# Side-chain replacements in a nanobody against a transcriptional regulator

Target, a transcriptional regulator or one domain of it: MGRNHEKLHNNLEEHRKASGYTQQDLSLAADVSRKSINAIENGIYIPSTVLALKIAKTLNCTVEELFELPNLKKH

Starting nanobody, numbered sequentially along the chain: EVQLVESGGGLVQPGGSLRLSCAASGRTFSLAAMAWFRQAPGQEREFVAGIFLKTGTSLYADSVRGRFTNSRDNSKNTLYLQMNSLRAEDTAVYYCAAPGKDSGGSITDPNGLDYWGQGTLVTVSS

Structure prediction before any mutation:
Amino acid sequence: MGRNHEKLHNNLEEHRKASGYTQQDLSLAADVSRKSINAIENGIYIPSTVLALKIAKTLNCTVEELFELPNLKKH
Amino acid sequence: EVQLVESGGGLVQPGGSLRLSCAASGRTFSLAAMAWFRQAPGQEREFVAGIFLKTGTSLYADSVRGRFTNSRDNSKNTLYLQMNSLRAEDTAVYYCAAPGKDSGGSITDPNGLDYWGQGTLVTVSS
């Protein structure tokens, strides 16, 4: 399943909203374009390591809380 | 319902410092963020600084970055704005604001904020 092009399973929108951020707010706070935030949340764009770390730091959570490999069988 | 009350405004010389306070009361446990705006005569309200209460992360307008700092006292639901290296263009009425429960607007947009204080005047003049 791995993809060279497979979507990353992500919880970004959920965590962002729970922390009280709009996409614009997170864009400003993390110094990441709003377009990138939106594309990540919609599964169109897989963030770089640096970008993922910036977002996680801003939301005061871990990268693993935000992004998961599309694994596999959740039981 | 939330009430916001600003204090700490006054007259200060250029290069000086001033600390503003915003005390929040009412149903404050549900607040997600708090922000400072300012309005100079003849101008629209301008975002100055904000903080997301669950994460502790602050935002600053470019015009104040490095000079102004948010901080808060969690036990007293009070947001502070430390203003250093003040300039004449910082003269304005400063407002504390907060979004409502289901606000979808950015804290940098005055239309995204539902609760506003009465304002406190800051004058920077030699």

All structures and effects on binding described here were computed, not measured in a laboratory.

## 1. Lys54Tyr/Leu59Tyr

Taken as a pair, Lys54Tyr/Leu59Tyr appeared to strongly disfavor predicted binding. In CDR2 of the starting design, Lys54 hydrogen-bonded to the backbone of target Ala18 and lay against Ser19, while Leu59 packed against the target's helical Leu28 and Ala29. The variant had no reliable pose, possibly because rigid rings fitted these sites poorly. The starting sequence remained the working design.

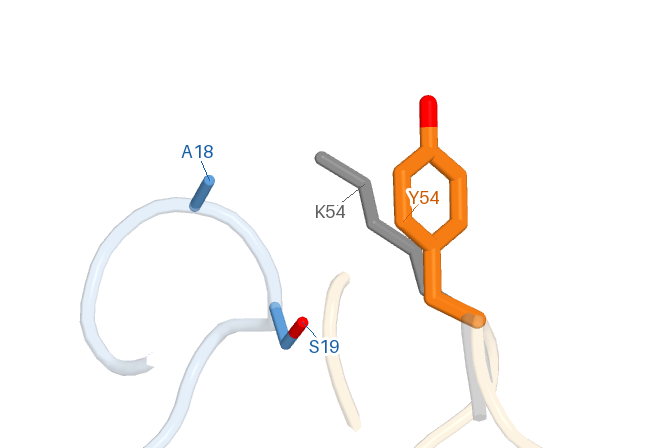
Lys54Tyr overlaid on the earlier pose near target Ala18 and Ser19, with the old side chain gray, the new one orange and target residues blue. Each close-up shows one of several predicted models, with close polar atoms joined by dashes; the description keeps to bonds found in a majority of the models.

## 2. Phe52Gly/Ser106Glu

The Phe52Gly/Ser106Glu variant showed far poorer predicted binding. Phe52 in CDR2 had covered target Gly20, Tyr21 and Asp25, and Ser106 in CDR3 had rested on target Gln24 and hydrogen-bonded to Asp25. Glycine removed the ring, and glutamate would bring negative charge toward Asp25. Either could explain why no dependable complex emerged.

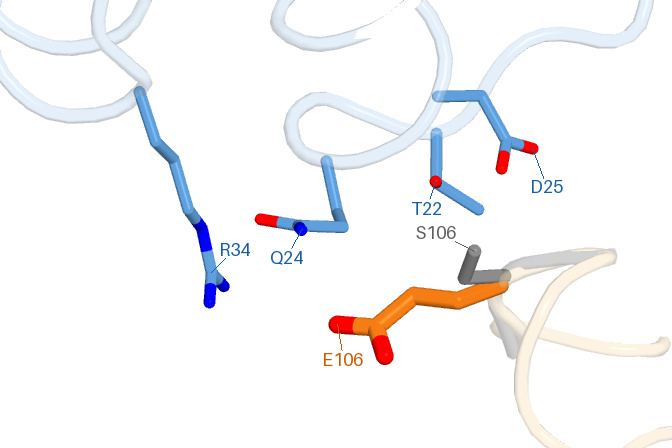
Ser106Glu overlaid on the earlier pose near target Thr22, Gln24, Asp25 and Arg34.

## 3. Ser106Gly/Thr108Tyr

Modelled binding strength for Ser106Gly/Thr108Tyr seemed far lower than for the working design. Glycine lacked the hydroxyl that Ser106 offered target Asp25, and tyrosine added bulk where Thr108, also in CDR3, had packed against target Leu28. The pose was too uncertain to separate these effects.

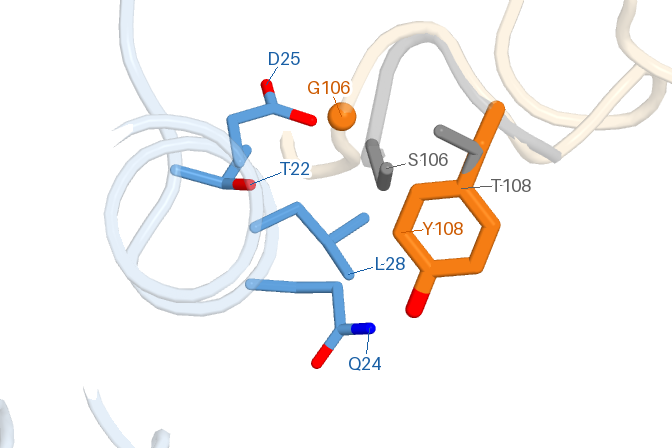
Ser106Gly/Thr108Tyr overlaid on the earlier pose near target Thr22, Gln24, Asp25 and Leu28.

## 4. Phe52Trp/Thr108Gln

Together, Phe52Trp/Thr108Gln appeared to disfavor binding in the prediction. Trp52 still covered target Tyr21 and Asp25 but exchanged Gly20 for Ala29, and Gln108 only grazed target Leu28. Hydrogen bonds from Lys54 to target Ala18 and from Thr57 to target Tyr21 disappeared, as did the packing of Thr55 on target Asn60. The larger ring may have displaced CDR2.

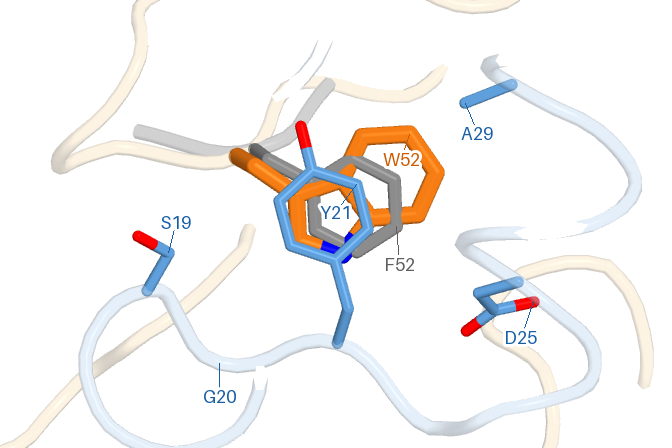
Phe52Trp with target Ser19, Gly20, Tyr21, Asp25 and Ala29.

## 5. Thr55Ile/Gly105Phe

The Thr55Ile/Gly105Phe variant showed much poorer computed binding. Thr55 in CDR2 had hydrogen-bonded to target Tyr21 and packed against that residue and the target's Leu59 and Asn60. Isoleucine kept the branched shape but lacked the hydroxyl. Phenylalanine placed a ring in CDR3 where Gly105 had only brushed target Thr22 and Asp25. No trustworthy pose was obtained.

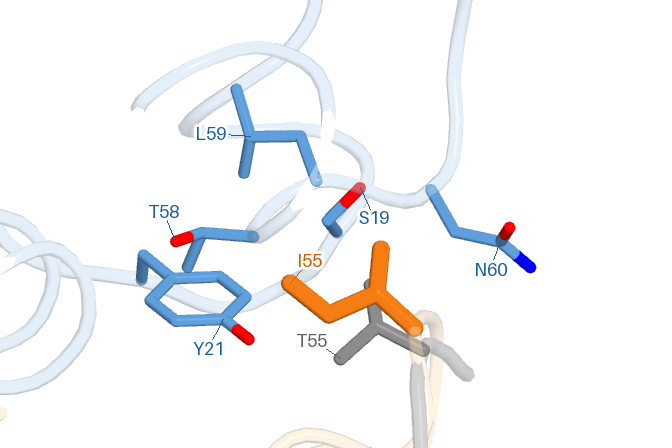
Thr55Ile overlaid on the earlier pose near target Ser19, Tyr21, Thr58, Leu59 and Asn60.

## 6. Ser106Tyr/Ile107Tyr

Predicted binding strength for Ser106Tyr/Ile107Tyr fell far below that of the working design. Both original residues had hydrogen-bonded to target Asp25, Ile107 through its backbone. Tyrosine can make the same backbone bond, but adjacent rings may have kept CDR3 from approaching closely enough. The variant could not be placed with confidence.

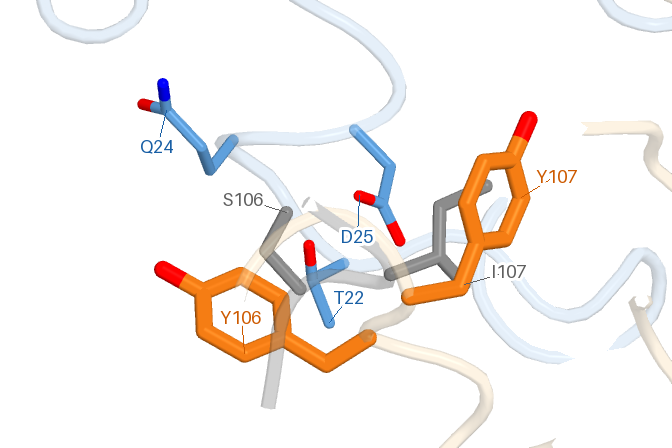
Ser106Tyr/Ile107Tyr overlaid on the earlier pose near target Thr22, Gln24 and Asp25.

## 7. Leu59Gln/Ser106Thr

In combination, Leu59Gln/Ser106Thr appeared highly unfavorable for predicted binding. Glutamine would put a polar amide against the nonpolar target Leu28 and Ala29. Threonine preserved the hydroxyl of Ser106 but added a methyl group near target Gln24 and Asp25. Without a reliable pose, polarity and crowding both remained possible causes.

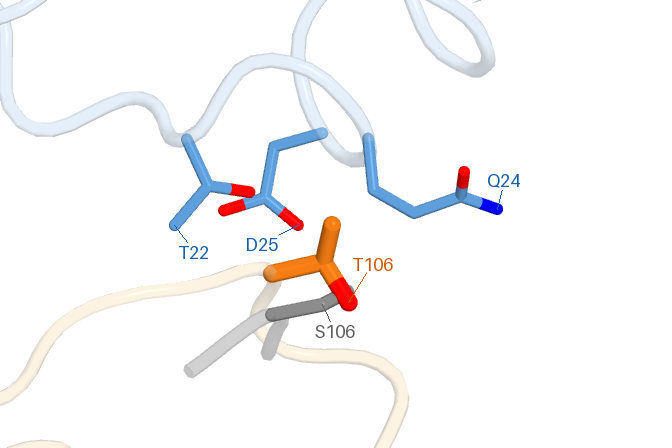
Ser106Thr overlaid on the earlier pose near target Thr22, Gln24 and Asp25.

## 8. Phe52Leu/Thr55Phe

The Phe52Leu/Thr55Phe variant showed far poorer modelled binding. Both original residues had contacted target Tyr21, which lies in a loop. Leucine gave up the flat face of Phe52, and phenylalanine replaced the small, hydrogen-bonding Thr55. No credible pose resulted, suggesting that a ring at binder position 55 could not stand in for the one at 52.

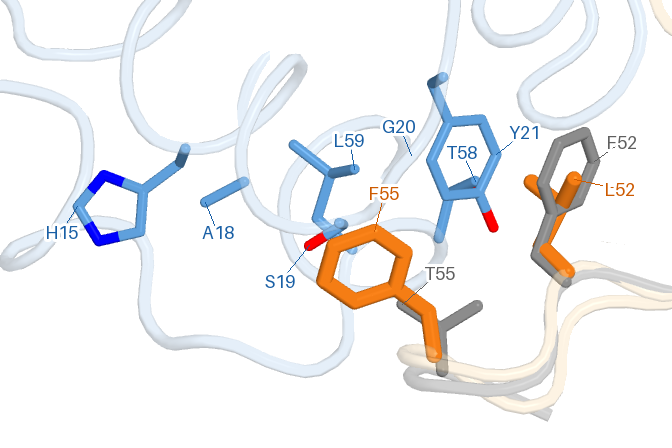
Phe52Leu/Thr55Phe overlaid on the earlier pose near target His15, Ala18, Ser19, Gly20, Tyr21, Thr58 and Leu59.

## 9. Phe52Leu/Gly105Asn

Computed binding strength for Phe52Leu/Gly105Asn seemed much lower than for the working design. The pose was again unreliable, although Thr55 was intact. Since Gly105 had hardly touched the target, loss of the ring over target Gly20, Tyr21 and Asp25 was the likelier cause, though asparagine could also have altered CDR3.

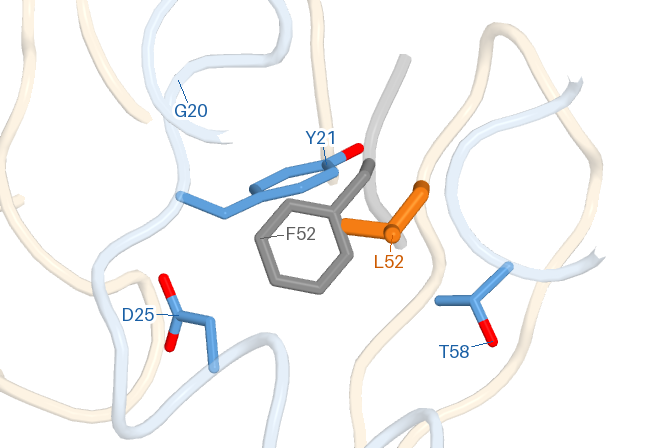
Phe52Leu with target Gly20, Tyr21, Asp25 and Thr58.

## 10. Thr57Ser/Leu59Lys

Taken together, Thr57Ser/Leu59Lys appeared to strongly disfavor predicted binding. Thr57 in CDR2 had hydrogen-bonded to target Tyr21 and the backbone of target Thr58, and serine retained a hydroxyl for that role. Lysine was the harsher change, bringing charge toward target Leu28 and Ala29. The variant's placement was too uncertain to confirm this reading.

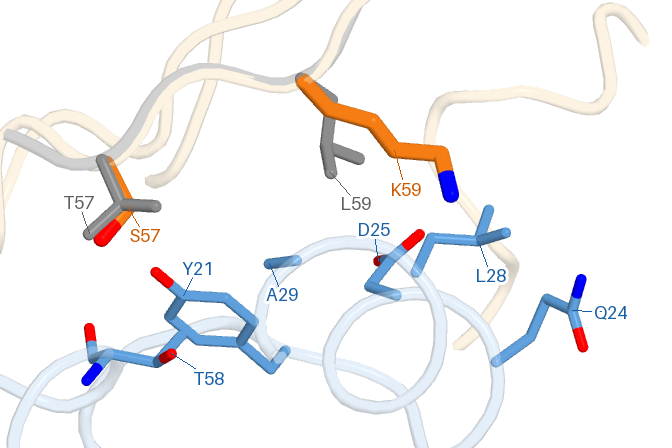
Thr57Ser/Leu59Lys overlaid on the earlier pose near target Tyr21, Gln24, Asp25, Leu28, Ala29 and Thr58.

## 11. Leu59Ala/Gly104Lys

The Leu59Ala/Gly104Lys variant showed poorer predicted binding. Ala59 still packed against target Leu28 but no longer reached Ala29. In CDR3, Lys104 merely skimmed target Thr22, as glycine had. The reduced coverage of the target helix was the most apparent explanation.

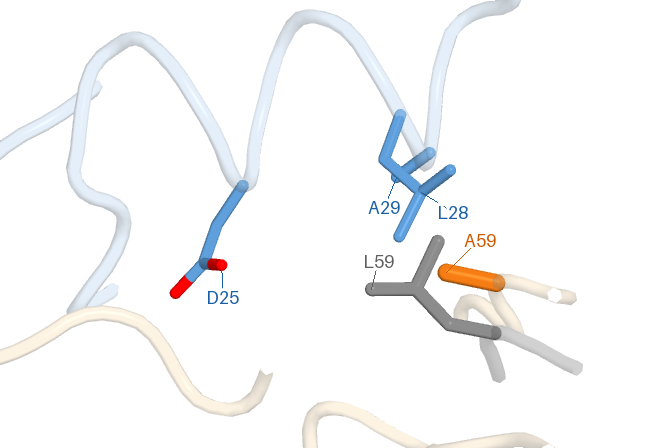
Leu59Ala with target Asp25, Leu28 and Ala29.

## 12. Thr57Ala/Gly104Asp

Modelled binding strength for Thr57Ala/Gly104Asp seemed lower than for the working design. Ala57 lost the hydrogen bonds to target Tyr21 and Thr58 and only grazed Tyr21, while Thr55 lost its packing on target Asn60. Asp104 stayed marginal to target Thr22. The changes in contacts pointed to CDR2, although neither replacement was isolated.

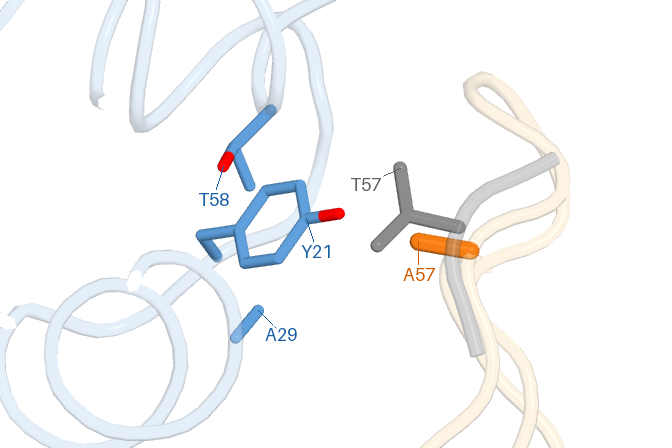
Thr57Ala with target Tyr21, Ala29 and Thr58.

## 13. Ala32Arg/Gly105Ile

As a pair, Ala32Arg/Gly105Ile appeared to favor predicted binding. Ala32 in CDR1 had scarcely reached target Gly20. Arg32 packed against it, hydrogen-bonded to its backbone and formed a salt bridge with target Asp25, while Ile105 only brushed target Thr22. A long, positive side chain plausibly suited the neighboring backbone and carboxylate. This variant became the working design.

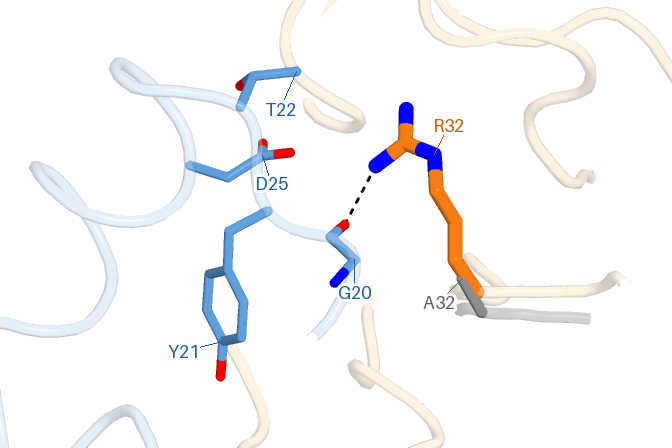
Ala32Arg with target Gly20, Tyr21, Thr22 and Asp25.

## 14. Phe52Leu/Thr108Ile

The Phe52Leu/Thr108Ile variant showed far poorer computed binding. Phe52 had been packing against target Tyr21 and Asp25, and Thr108 against target Leu28, a reasonable partner for isoleucine. Phe52Leu had now accompanied an unreliable pose with each of three different partners, strengthening the inference that the ring mattered.

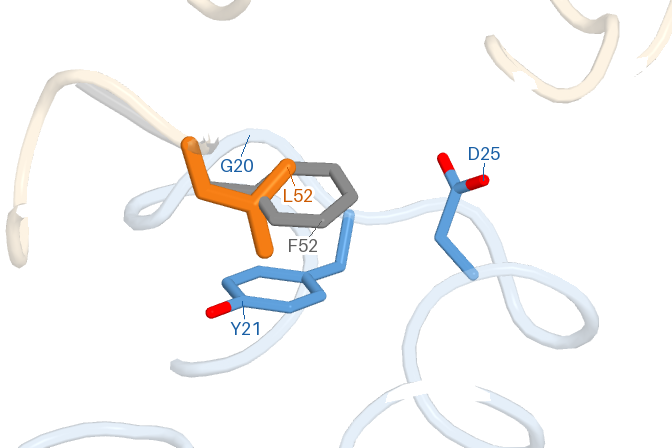
Phe52Leu overlaid on the earlier pose near target Gly20, Tyr21 and Asp25.

## 15. Lys54Leu/Leu59Val

Predicted binding strength for Lys54Leu/Leu59Val seemed far lower than for the working design. Leucine could not reproduce the lysine's hydrogen bond to the backbone of target Ala18 beside Ser19, and valine had less reach toward target Leu28 and Ala29. No dependable pose was available to distinguish these possibilities.

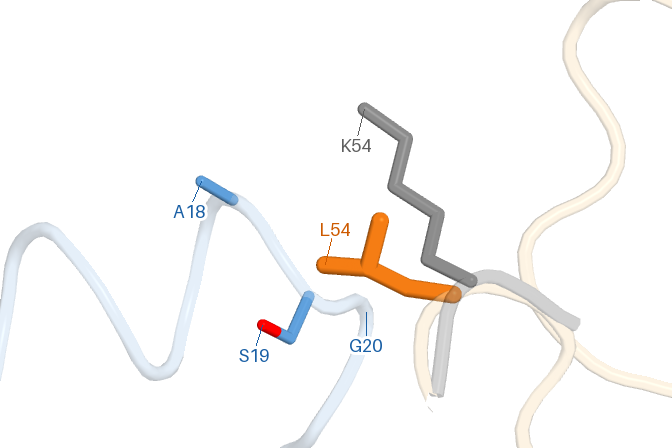
Lys54Leu overlaid on the earlier pose near target Ala18, Ser19 and Gly20.

## 16. Pro99Arg/Gly104Asp

Together, Pro99Arg/Gly104Asp appeared to favor modelled binding. Pro99 in CDR3 had made no consistent target contact. Arg99 took over the hydrogen bond to the backbone of target Gly20 and the salt bridge with Asp25, while Arg32 lost both, along with its packing on Gly20. Asp104 remained at the fringe of target Thr22. Arginine may have reached the site more comfortably from CDR3, but an exchange of contacts did not fully explain the gain. Both replacements entered the working design.

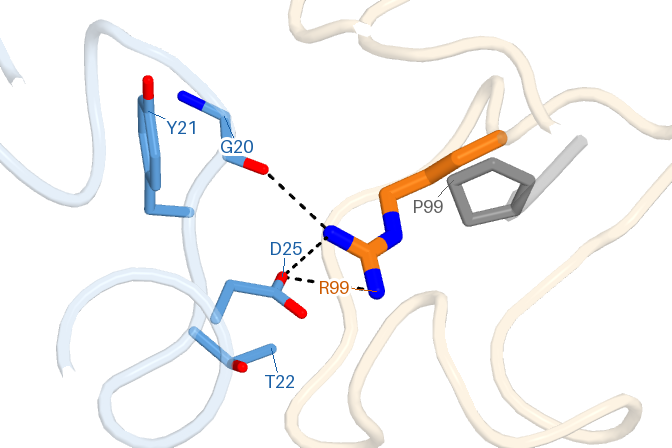
Pro99Arg with target Gly20, Tyr21, Thr22 and Asp25.

## 17. Lys54Arg/Thr57Asn

The Lys54Arg/Thr57Asn variant showed essentially unchanged predicted binding. Lys54 by now only packed against target Ser19, and arginine did the same. Asn57 kept the hydrogen bond to the backbone of target Thr58 and added one to Tyr21 without evident benefit, perhaps because such bonds merely replace those made with water. The pair was not carried forward.

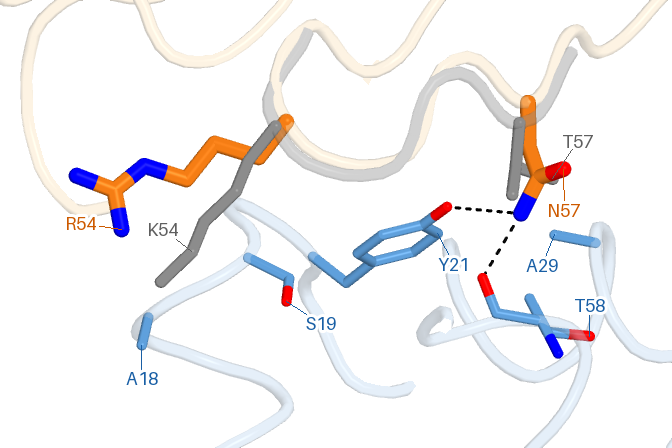
Lys54Arg/Thr57Asn with target Ala18, Ser19, Tyr21, Ala29 and Thr58.

## 18. Arg32Phe/Thr55Leu

Computed binding strength for Arg32Phe/Thr55Leu seemed far lower than for the working design. Phe32 packed against target Gly20, which Arg32 had been only grazing. Leu55 packed against target Ser19 and Leu59 but lost the threonine's hydrogen bond and packing with Tyr21. Lys54 also lost its packing on target Ser19, Thr57 its bond to target Thr58, and Ile107 its packing on target Asp25. As in variants 5 and 8, losing the Thr55 hydroxyl may have unsettled the interface.

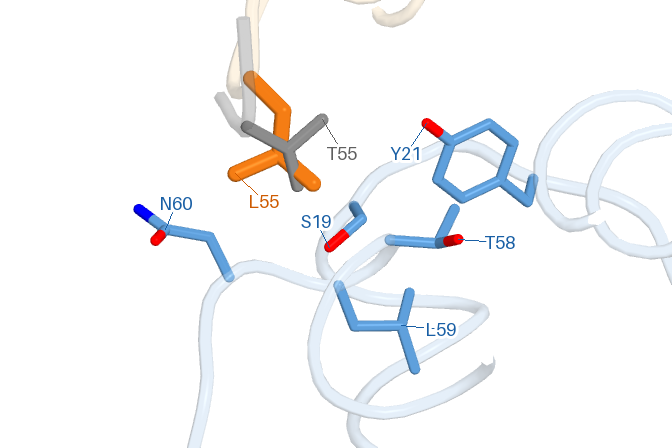
Thr55Leu with target Ser19, Tyr21, Thr58, Leu59 and Asn60.

## 19. Arg32Asn/Thr57Val

Taken as a pair, Arg32Asn/Thr57Val appeared to favor predicted binding. Asn32 packed against target Gly20 in place of the arginine's glancing contacts, and removed a positive charge that may have been redundant beside Arg99. Val57 gave up the hydrogen bond to target Thr58 and only lightly touched Tyr21, Ala29 and Thr58. That bond was therefore dispensable here, and alanine in variant 12 may instead have been too small. The separate contributions remained unresolved, and both replacements were kept.

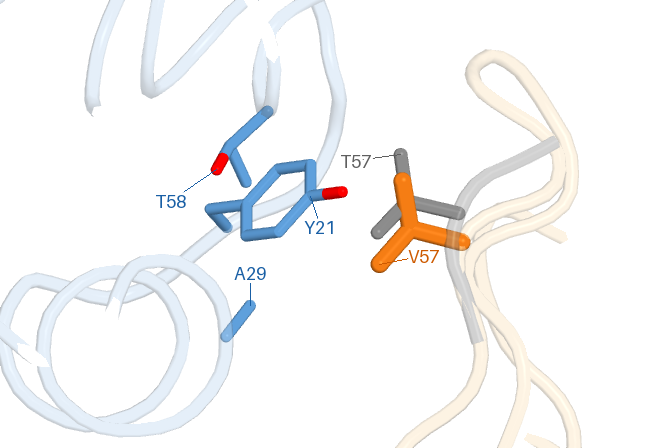
Thr57Val with target Tyr21, Ala29 and Thr58.

## Final design and target preferences

Variant 19 was the best overall, with a confidently modelled interface and far better predicted binding than the start. It carried Ala32Asn/Thr57Val/Pro99Arg/Gly104Asp/Gly105Ile.

Final sequence: EVQLVESGGGLVQPGGSLRLSCAASGRTFSLNAMAWFRQAPGQEREFVAGIFLKTGVSLYADSVRGRFTNSRDNSKNTLYLQMNSLRAEDTAVYYCAARGKDSDISITDPNGLDYWGQGTLVTVSS

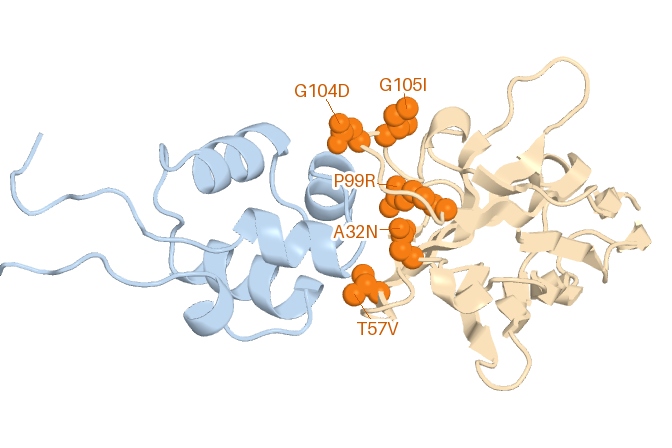
The final complex, with the target pale blue, the binder pale orange and side chains that differ from the start as orange spheres.

The predictions favored a binder centered on target Gly20, Tyr21 and Asp25, although replacements always came in pairs, so individual preferences were inferred. Asp25 was best served by a salt bridge from Arg99, which also bonded to the Gly20 backbone, and by hydrogen bonds from the small Ser106 and the Ile107 backbone. Tyr21 called for a phenyl ring at binder position 52 and a compact, hydroxyl-bearing threonine at 55. Target Leu28 and Ala29 were best covered by leucine at binder position 59.

Around this core, the predictions supported asparagine at binder position 32 against target Gly20, and lysine or arginine at 54 against target Ser19. Position 57 accepted mid-sized side chains, polar or not, and positions 104 and 105 made little direct contact.

The predictions argued against shrinking or enlarging Phe52, putting nonpolar residues at 55, or making the binder's Leu59 shorter, aromatic or polar. Every variant that replaced Ser106 or Thr108 also fared worse, and extra hydrogen bonds at the edge did not by themselves signal better predicted binding.